Interviewer: The target, a putative beta-lactamase-inhibitor-like PepSY-like domain-containing protein from Bacteroidota, has this sequence: MKKFVYYSLALCLAFTIYGTANAQMRKLPAEVTEAFRSKYPTALNVEWRDRLTGFTAVFDLDKVHYEAKFTNKGFWQSTENEIEEEELPAAVKDGFQKSKYAEEWTIEKIYKLALREDKTQYRLEIEKSDIQKKNLLFDPTGRLLSDKMTL

The starting design, a 70-residue minibinder, is: DKLIIYIIFVITFLPMFRRTLRIINEELQNFEEQGNPTEEEKEELRRAIREQLLPLYLYLIIFFIIFFDE

Co-folded model of the target and the binder:
């Protein structure tokens, strides 16, 4: 009885410590905020999220909502914004229509990704049902780079 | 009463495991959506994944010690 109580309390304590340790956002390094301010000096409504290997700024620029990703050391990685289907390159639309997803999956959201080295990619968030969702990643020529089930 | 200990472990471990997998998978997707990652960025990702997994591993070890303690 007494040993059982101690073991149960130990497990509950470990679970509680795990939960609280994982709930808290890390400090935002000065290098990251300075890099963001340098890259986007006129950004409005800036909010920050941490990630395992960096930070994400969520902000408005010229009435468009963006998300920009930085490393822990303040190096810019990518910036994305939601776009409409009319803004999607014809080659990417064609690439989706030729894919195995065109018949049963619908496009819910489209994102334009600006990457390092002036590269652009497009993420199509597609859905077949409330539990069948995927992210498709295309280059501007319509080549499918990745098709990942969302969790 | 080892059954009760096992039940407590399962109830606590499954949420921890699912959350850890979600966090890791989200960062892997983010990593795939950037261009040419540097070797430093790749090593930082590997380190971060190990650090996310360590609490799960320790929780498993503690459970096995408790469960097989006579």
């Amino acid at each position: 009885m007494k040993k059982f109580v101690y073991y149960s309390l130990a497990l509950c304590l470990a679970f509680t410590i795990y939960g609280t340790a994982n709930a808290q956002m890390r400090k935002l390094p000065a290098e990251v905020t300075e890099a963001f301010r340098s890259k986007y000096p006129t950004a409005l409504n800036v909010e920050w999220r941490d990630r395992l290997t960096g930070f994400t700024a969520v902000f408005d620029l010229d009435k468009v909502h963006y998300e920009a990703k930085f490393t822990n050391k303040g190096f810019w990685q990518s910036t994305e914004n939601e776009i409409e289907e009319e803004e999607l390159p014809a080659a990417v639309k064609d690439g989706f229509q030729k894919s195995k997803y065109a018949e049963e999956w619908t496009i819910e959201k489209i994102y334009k990704l600006a990457l390092r080295e002036d590269k652009t990619q497009y993420r199509l968030e597609i859905e077949k049902s409330d539990i069948q969702k995927k992210n498709l990643l295309f280059d501007p020529t319509g080549r499918l780079l990745s098709d990942k089930m969302t969790l | 009463d080892k059954l009760i200990i096992y039940i407590i472990f399962v109830i606590t471990f499954l949420p921890m495991f699912r959350r850890t997998l979600r966090i890791i998978n989200e960062e892997l997707q983010n990593f795939e959506e950037q261009g040419n990652p540097t070797e430093e960025e790749k090593e930082e990702l590997r380190r971060a994944i190990r650090e996310q997994l360590l609490p799960l591993y320790l929780y498993l070890i503690i459970f096995f010690i408790i469960f097989f303690d006579e």

Where do they meet?

Designer: The binder's two helices lie against the target's N-terminal helical stretch, including Phe4, Leu11, Phe15 and Tyr18. They continue across the target's loop at Leu52 and Thr53 and onto strands bearing Arg51, Lys69 and Gln77. All structures and effects here are computed, not measured, and rest on how a prediction model rates the interface.

Interviewer: The first trial combines Glu27Leu, Asn30His and Glu41Asp in the binder. What happens?

Designer: Glu27 forms a salt bridge with the target's Arg51, packs against Leu52 and hydrogen-bonds to Thr53. Asn30 hydrogen-bonds to the target's Lys69, while Glu41 meets Thr71 and pairs with Arg116. Predicted binding is far weaker. Leu27 keeps only Leu52, His30 rests on Arg51, and Asp41 bonds to Gln77. Losing the charge pairs may be responsible, but no single replacement can be blamed.

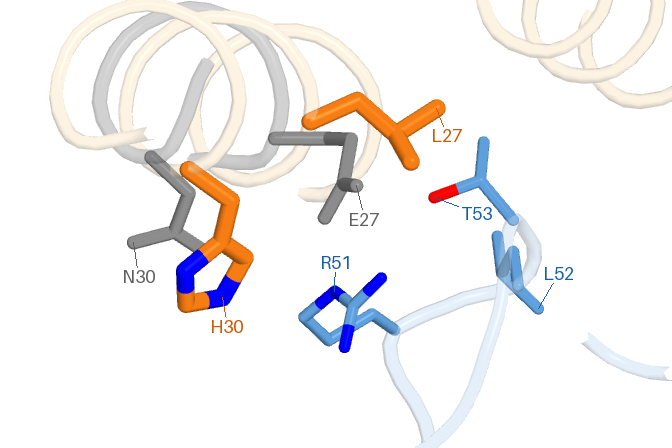
Glu27Leu and Asn30His near target Arg51, Leu52 and Thr53, with the old binder laid onto the new pose, old side chains gray, new ones orange and target residues blue. These views use one predicted model apiece and draw its polar contacts as dashes; only those that persist from model to model count as bonds in the text.

Interviewer: Back on the starting design, what about Gln52Glu?

Designer: The binder's Gln52, in its second helix, lies against the target's Leu52. The prediction is essentially unchanged. Glutamate makes the same contact, suggesting that shape matters more than charge here.

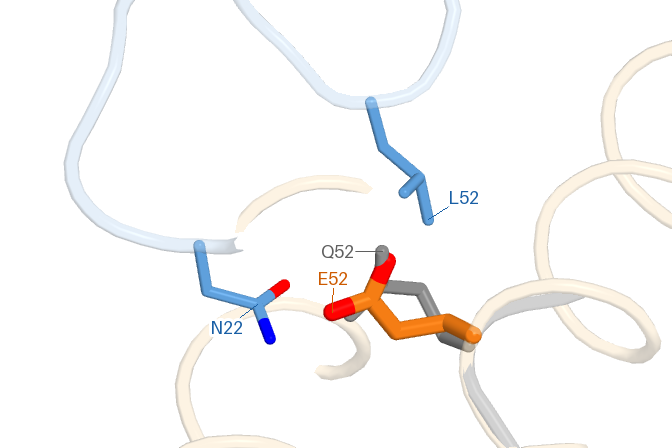
Gln52Glu with target Asn22 and Leu52.

Interviewer: And Gln34Val?

Designer: Gln34, late in the first helix, touches and hydrogen-bonds to the target's Gln77. The variant performs about equally in silico. Valine keeps the packing, and the binder's Glu41 picks up a bond to Gln77, perhaps compensating.

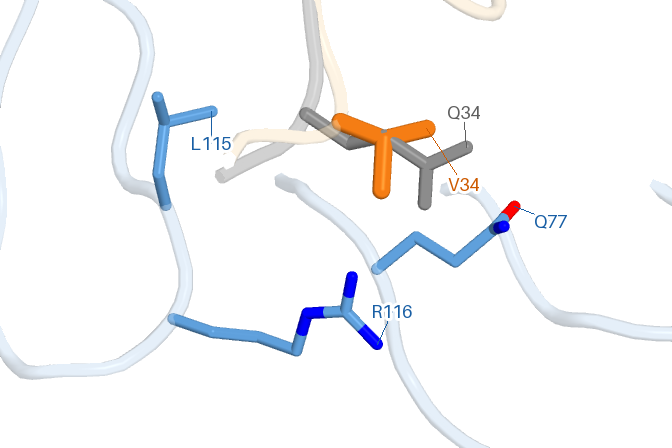
Gln34Val beside target Gln77, Leu115 and Arg116.

Interviewer: What does Glu40Trp do?

Designer: Glu40, early in the second helix, makes a salt bridge with the target's Lys73. There is no clear predicted gain or loss. Tryptophan lies against Thr71 and Lys73, so added nonpolar contact may offset the missing charge pair.

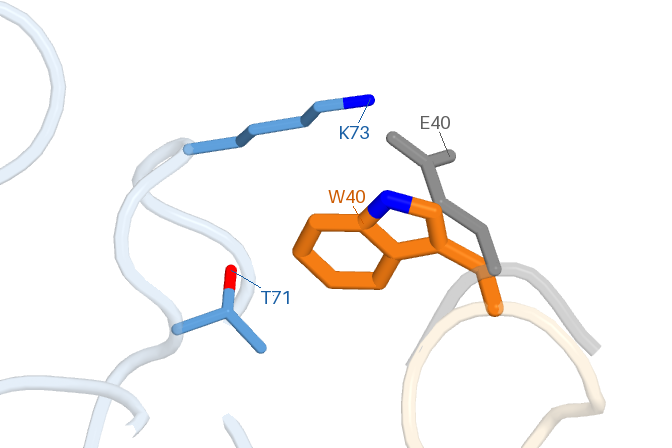
Glu40Trp with target Thr71 and Lys73.

Interviewer: How do Glu27Arg, Pro37Tyr and Glu40Val fare together?

Designer: Glu27 engages the target's Arg51 through Thr53, Pro37 in the binder's connecting loop grazes Arg116, and Glu40 pairs with Lys73. This trial underperforms badly in silico. The binder cannot be placed reliably, so its contacts are unknown. Arginine facing the target's Arg51 could be repulsive, though the other replacements may contribute.

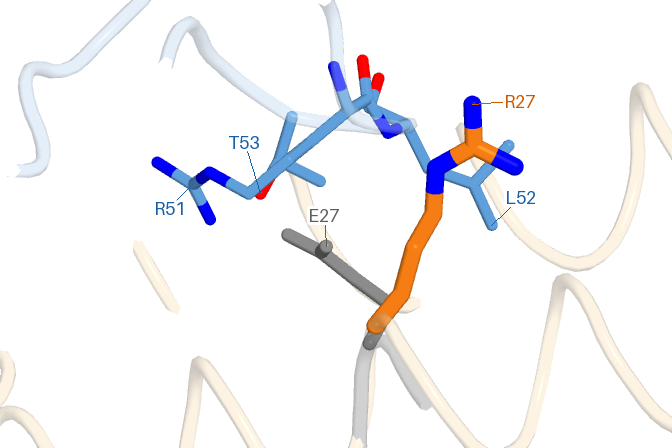
Glu27Arg near target Arg51, Leu52 and Thr53, with the variant laid onto the earlier design's pose.

Interviewer: What about Glu44Pro?

Designer: Glu44 packs against the target's Thr53 and hydrogen-bonds to Asn72. The result is a predicted loss. Proline only brushes Thr53, and the binder's Glu40 loses its salt bridge with Lys73. Lacking a backbone amide hydrogen, proline probably disturbs the second helix.

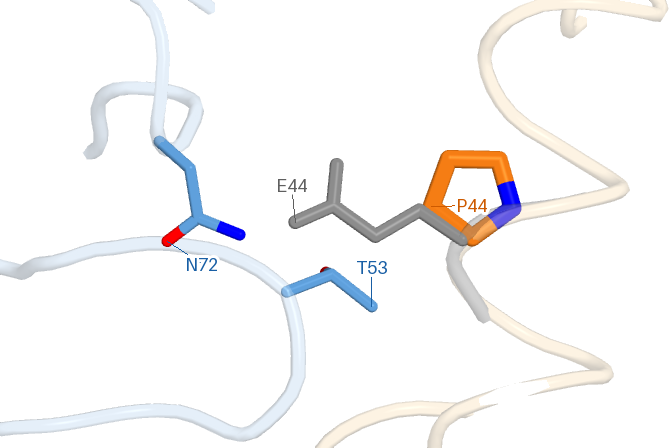
Glu44Pro with target Thr53 and Asn72.

Interviewer: And the combination of Asn25Lys, Glu27Asp and Glu44Leu?

Designer: Asn25 has only marginal contact with the target's Leu151, Glu27 holds Arg51 through Thr53, and Glu44 meets Thr53 and Asn72. A large predicted loss follows. Lys25 reaches Thr150 and Leu151, while Leu44 has no lasting contact. Asp27 keeps the salt bridge, but its backbone partner shifts from Thr53 to Leu52. The shorter acid may pull the binder out of position, although this trial cannot separate the causes.

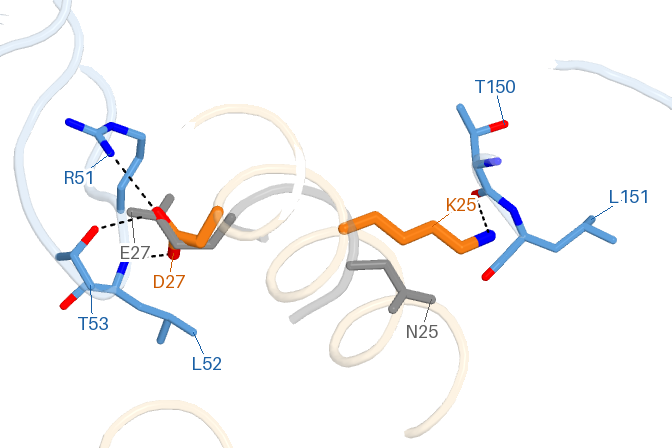
Glu27Asp and Asn25Lys with target Arg51, Leu52, Thr53, Thr150 and Leu151.

Interviewer: What happens with Ile23Arg?

Designer: Ile23, a helical turn before Glu27, packs against the target's Leu52. The variant outperforms the starting design in silico and becomes the parent sequence. Arginine still touches Leu52 and adds a salt bridge with the target's Asp50. Its long carbon stem likely serves the leucine while its charged tip reaches the acid.

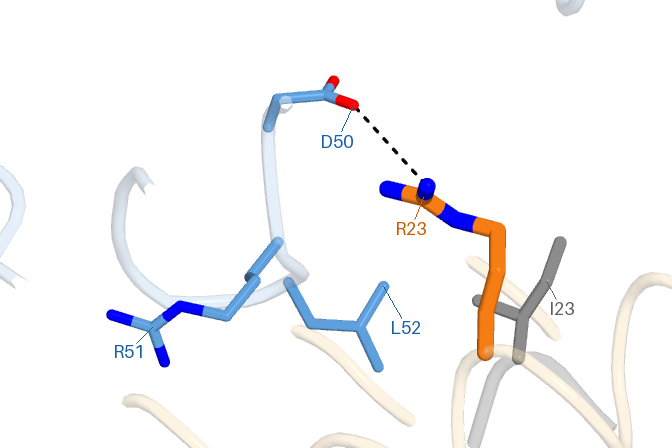
Ile23Arg beside target Asp50, Arg51 and Leu52.

Interviewer: With Arg23 in place, what do Asn30Phe, Gln34Ile and Ile61Glu do?

Designer: Asn30 and Gln34 touch and hydrogen-bond to the target's Lys69 and Gln77, respectively, while Ile61 has no regular partner. Predicted binding is stronger, and all three replacements join the parent sequence. Phe30 spreads across the target's Arg51, Lys69, Gln77 and Ser78, Ile34 makes only glancing contacts, and Glu61 stays clear. A ring lying on the stems of polar side chains is a plausible explanation, but the gain belongs to the set.

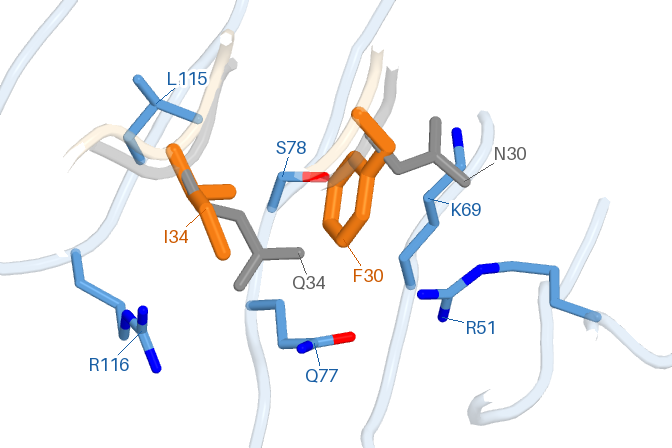
Asn30Phe and Gln34Ile with target Arg51, Lys69, Gln77, Ser78, Leu115 and Arg116.

Interviewer: How does Gln52Glu behave in this background?

Designer: The binder's Gln52 still rests on the target's Leu52. The variant is level with the parent sequence in silico. Glutamate preserves the packing, so the charge again seems unimportant.

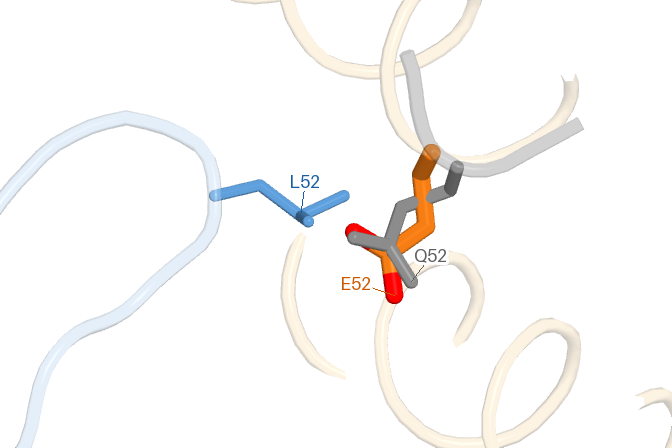
Gln52Glu next to target Leu52.

Interviewer: And Ile65Ser?

Designer: Ile65, late in the second helix, has no consistent contact with the target. Predicted binding hardly moves. Serine makes none either, which probably explains the tolerance.

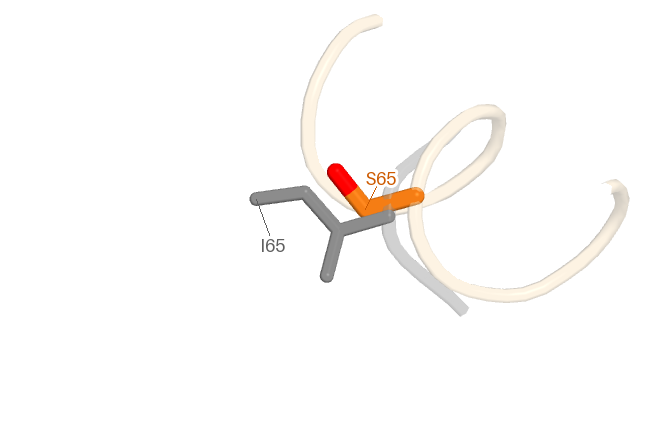
Ile65Ser, with no target residue close enough to draw.

Interviewer: What does Glu44Asp do?

Designer: In the current parent sequence, Glu44 touches the target's Thr53 but no longer bonds to Asn72. The prediction stays about the same. Aspartate also reaches Thr53, so a shorter side chain apparently suffices, and unlike proline it retains the backbone amide hydrogen.

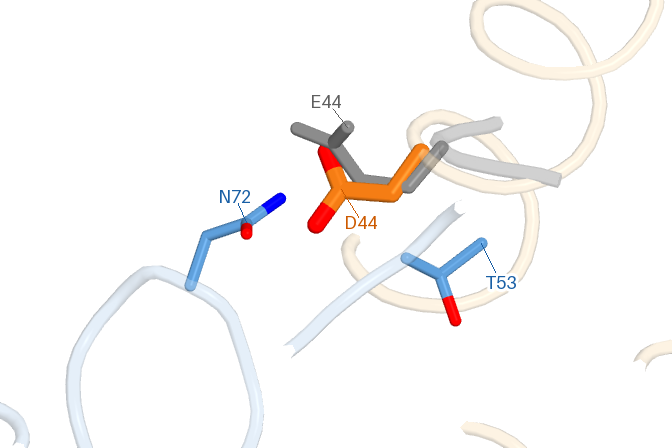
Glu44Asp with target Thr53 and Asn72.

Interviewer: What about Ala48Gly?

Designer: Ala48 sets its methyl group against the target's Leu52. No real change is predicted. Glycine scarcely touches that leucine, suggesting the methyl contributes little, though the binder's Glu44 also regains its bond to Asn72.

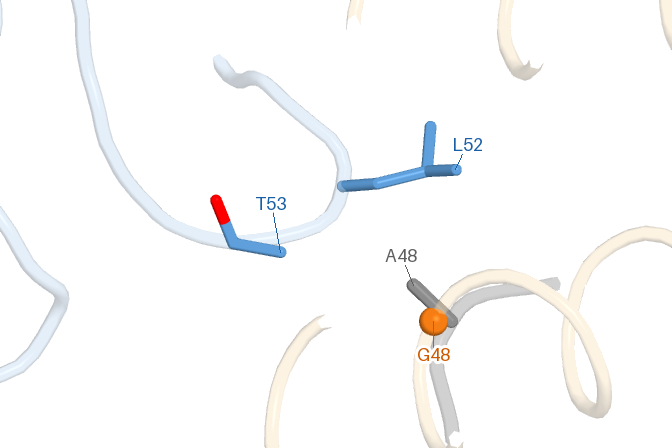
Ala48Gly near target Leu52 and Thr53.

Interviewer: And Phe17Leu?

Designer: Phe17 sits in the first helix without a persistent target partner. The two versions perform comparably in silico. Leucine also stays off the target, so the swap probably leaves the interface much as it is.

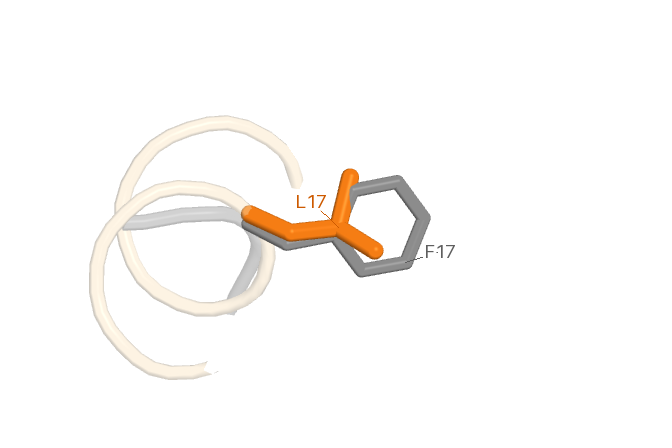
Phe17Leu, with no target residue near enough to show.

Interviewer: What happens when Tyr6Phe, Glu44Asp and Gln52Glu come together?

Designer: Tyr6 makes no stable contact, Glu44 touches the target's Thr53, and the binder's Gln52 touches the target's Leu52. Predicted binding matches that of the parent sequence fairly closely. Phe6 stays out of contact and both acids keep the old packing, consistent with their neutral results alone.

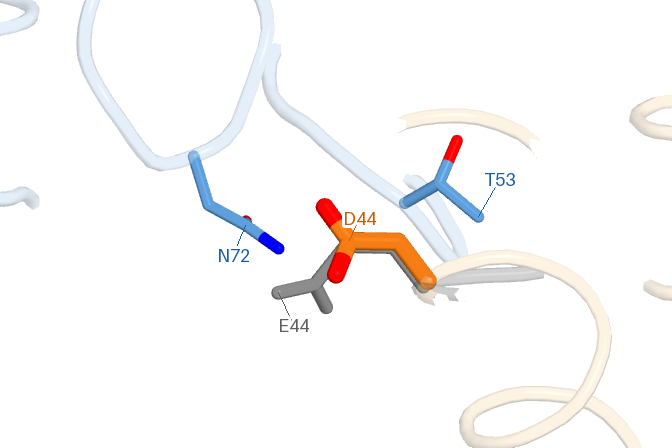
Glu44Asp beside target Thr53 and Asn72.

Interviewer: What does Glu27Leu do by itself?

Designer: Glu27 lies against the target's Arg51, Leu52 and Thr53, pairing with the arginine and hydrogen-bonding to the threonine's side chain and backbone. The predicted loss is large. No trustworthy binding arrangement emerges, and this time one replacement is responsible. Leucine can form neither the salt bridge nor those hydrogen bonds, so I infer that a well-placed carboxylate anchors the binder. That also fits the earlier combinations containing leucine, arginine or the shorter aspartate here.

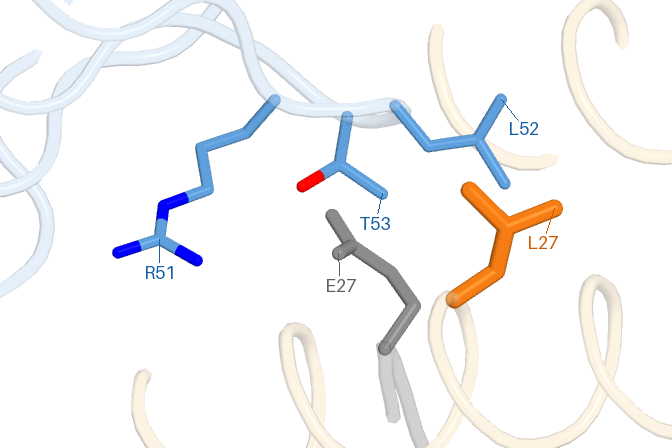
Glu27Leu with target Arg51, Leu52 and Thr53.

Interviewer: How about Ile24Val?

Designer: Ile24 only skims the target's Leu52. The outcome is neutral in silico. Valine skims it too, so the missing carbon probably contributes little.

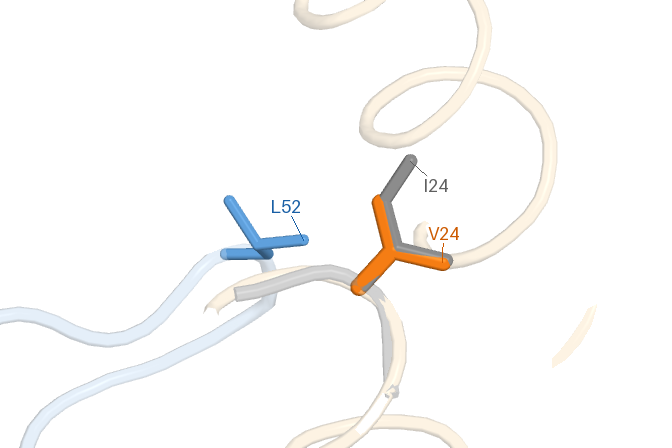
Ile24Val near target Leu52.

Interviewer: And Phe30Leu with Glu32Gln and Ala48Val?

Designer: Phe30 covers the target's Arg51, Lys69, Gln77 and Ser78. Glu32 hydrogen-bonds to Ser146 and pairs with Lys148, and Ala48 meets Leu52. Together they leave predicted binding about where it is. Leu30 keeps only Lys69, Gln32 retains the hydrogen bond without the salt bridge, and Val48 adds contact with Thr53. The binder's Glu27 also loses its bond to the Thr53 backbone. Either valine compensates or the lost contacts matter little, so I would not call the ring essential.

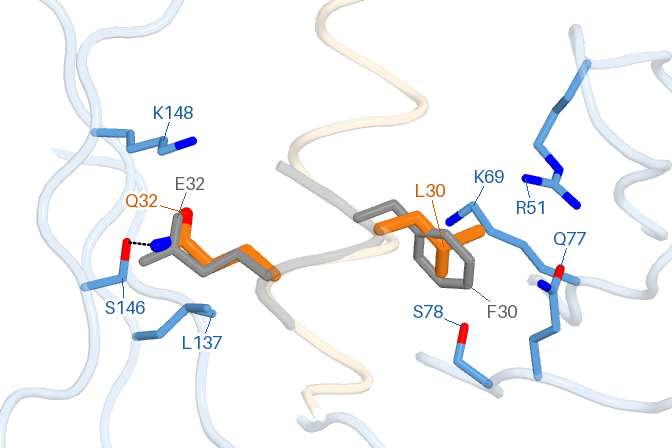
Phe30Leu and Glu32Gln with target Arg51, Lys69, Gln77, Ser78, Leu137, Ser146 and Lys148.

Interviewer: What does Arg19Asn do?

Designer: Arg19, in the first helix, touches the target's Asn22 and hydrogen-bonds to its side chain and backbone. The variant neither outperforms nor underperforms the parent sequence in silico. The shorter asparagine bonds to the target's Tyr18 instead, apparently an even trade.

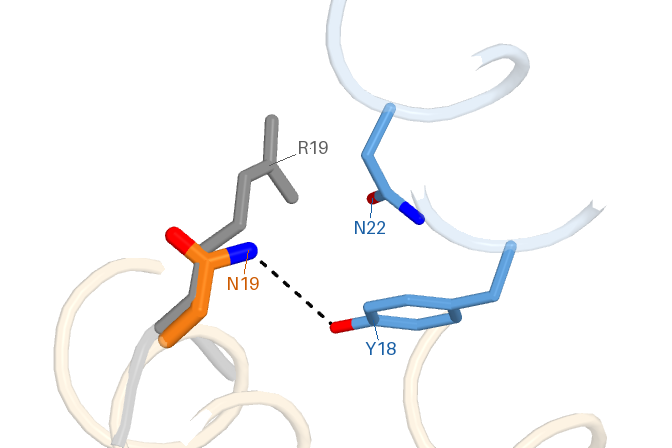
Arg19Asn with target Tyr18 and Asn22.

Interviewer: Which design comes out best overall?

Designer: The one carrying Ile23Arg, Asn30Phe, Gln34Ile and Ile61Glu. It outperforms the starting design in silico and has a confidently predicted interface, though whether it really binds is unknown.

Its sequence is: DKLIIYIIFVITFLPMFRRTLRRINEELQFFEEIGNPTEEEKEELRRAIREQLLPLYLYLEIFFIIFFDE

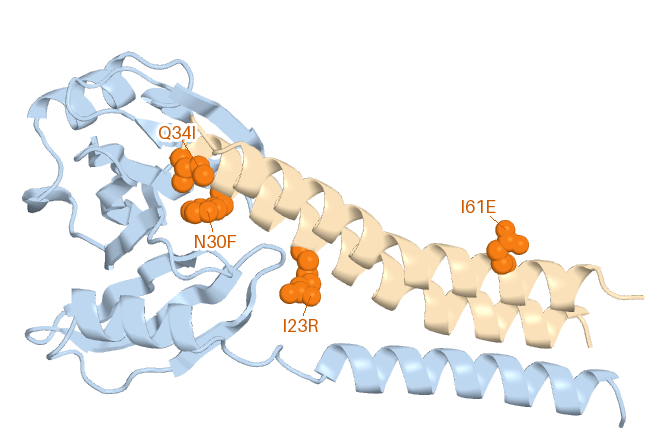
The whole final complex, with the target pale blue, the binder pale orange and side chains that differ from the start as orange spheres.

Interviewer: So what does this target want from a binder?

Designer: Above all, the predictions favor matching the target's stretch from Asp50 to Thr53. Glutamate at binder position 27 pairs with Arg51 and bonds to Thr53, while arginine at 23 pairs with Asp50 and covers Leu52. A hydrophobic side chain at 30, against the target's Lys69, also looks suitable, although its benefit appears only alongside Ile34 and Glu61.

Around that center, the binder's Glu33 and Glu41 pair with the target's Arg123 and Arg116. Binder residues Ile4, Ile8, Thr12, Met16 and Tyr59 line the target's N-terminal helical stretch, but no trial tests their importance. Binder positions 17, 19, 24, 34, 40, 48, 52 and 65 each tolerate the single replacement tried there. The predictions argue against proline at 44, within the second helix, and most strongly against giving up Glu27.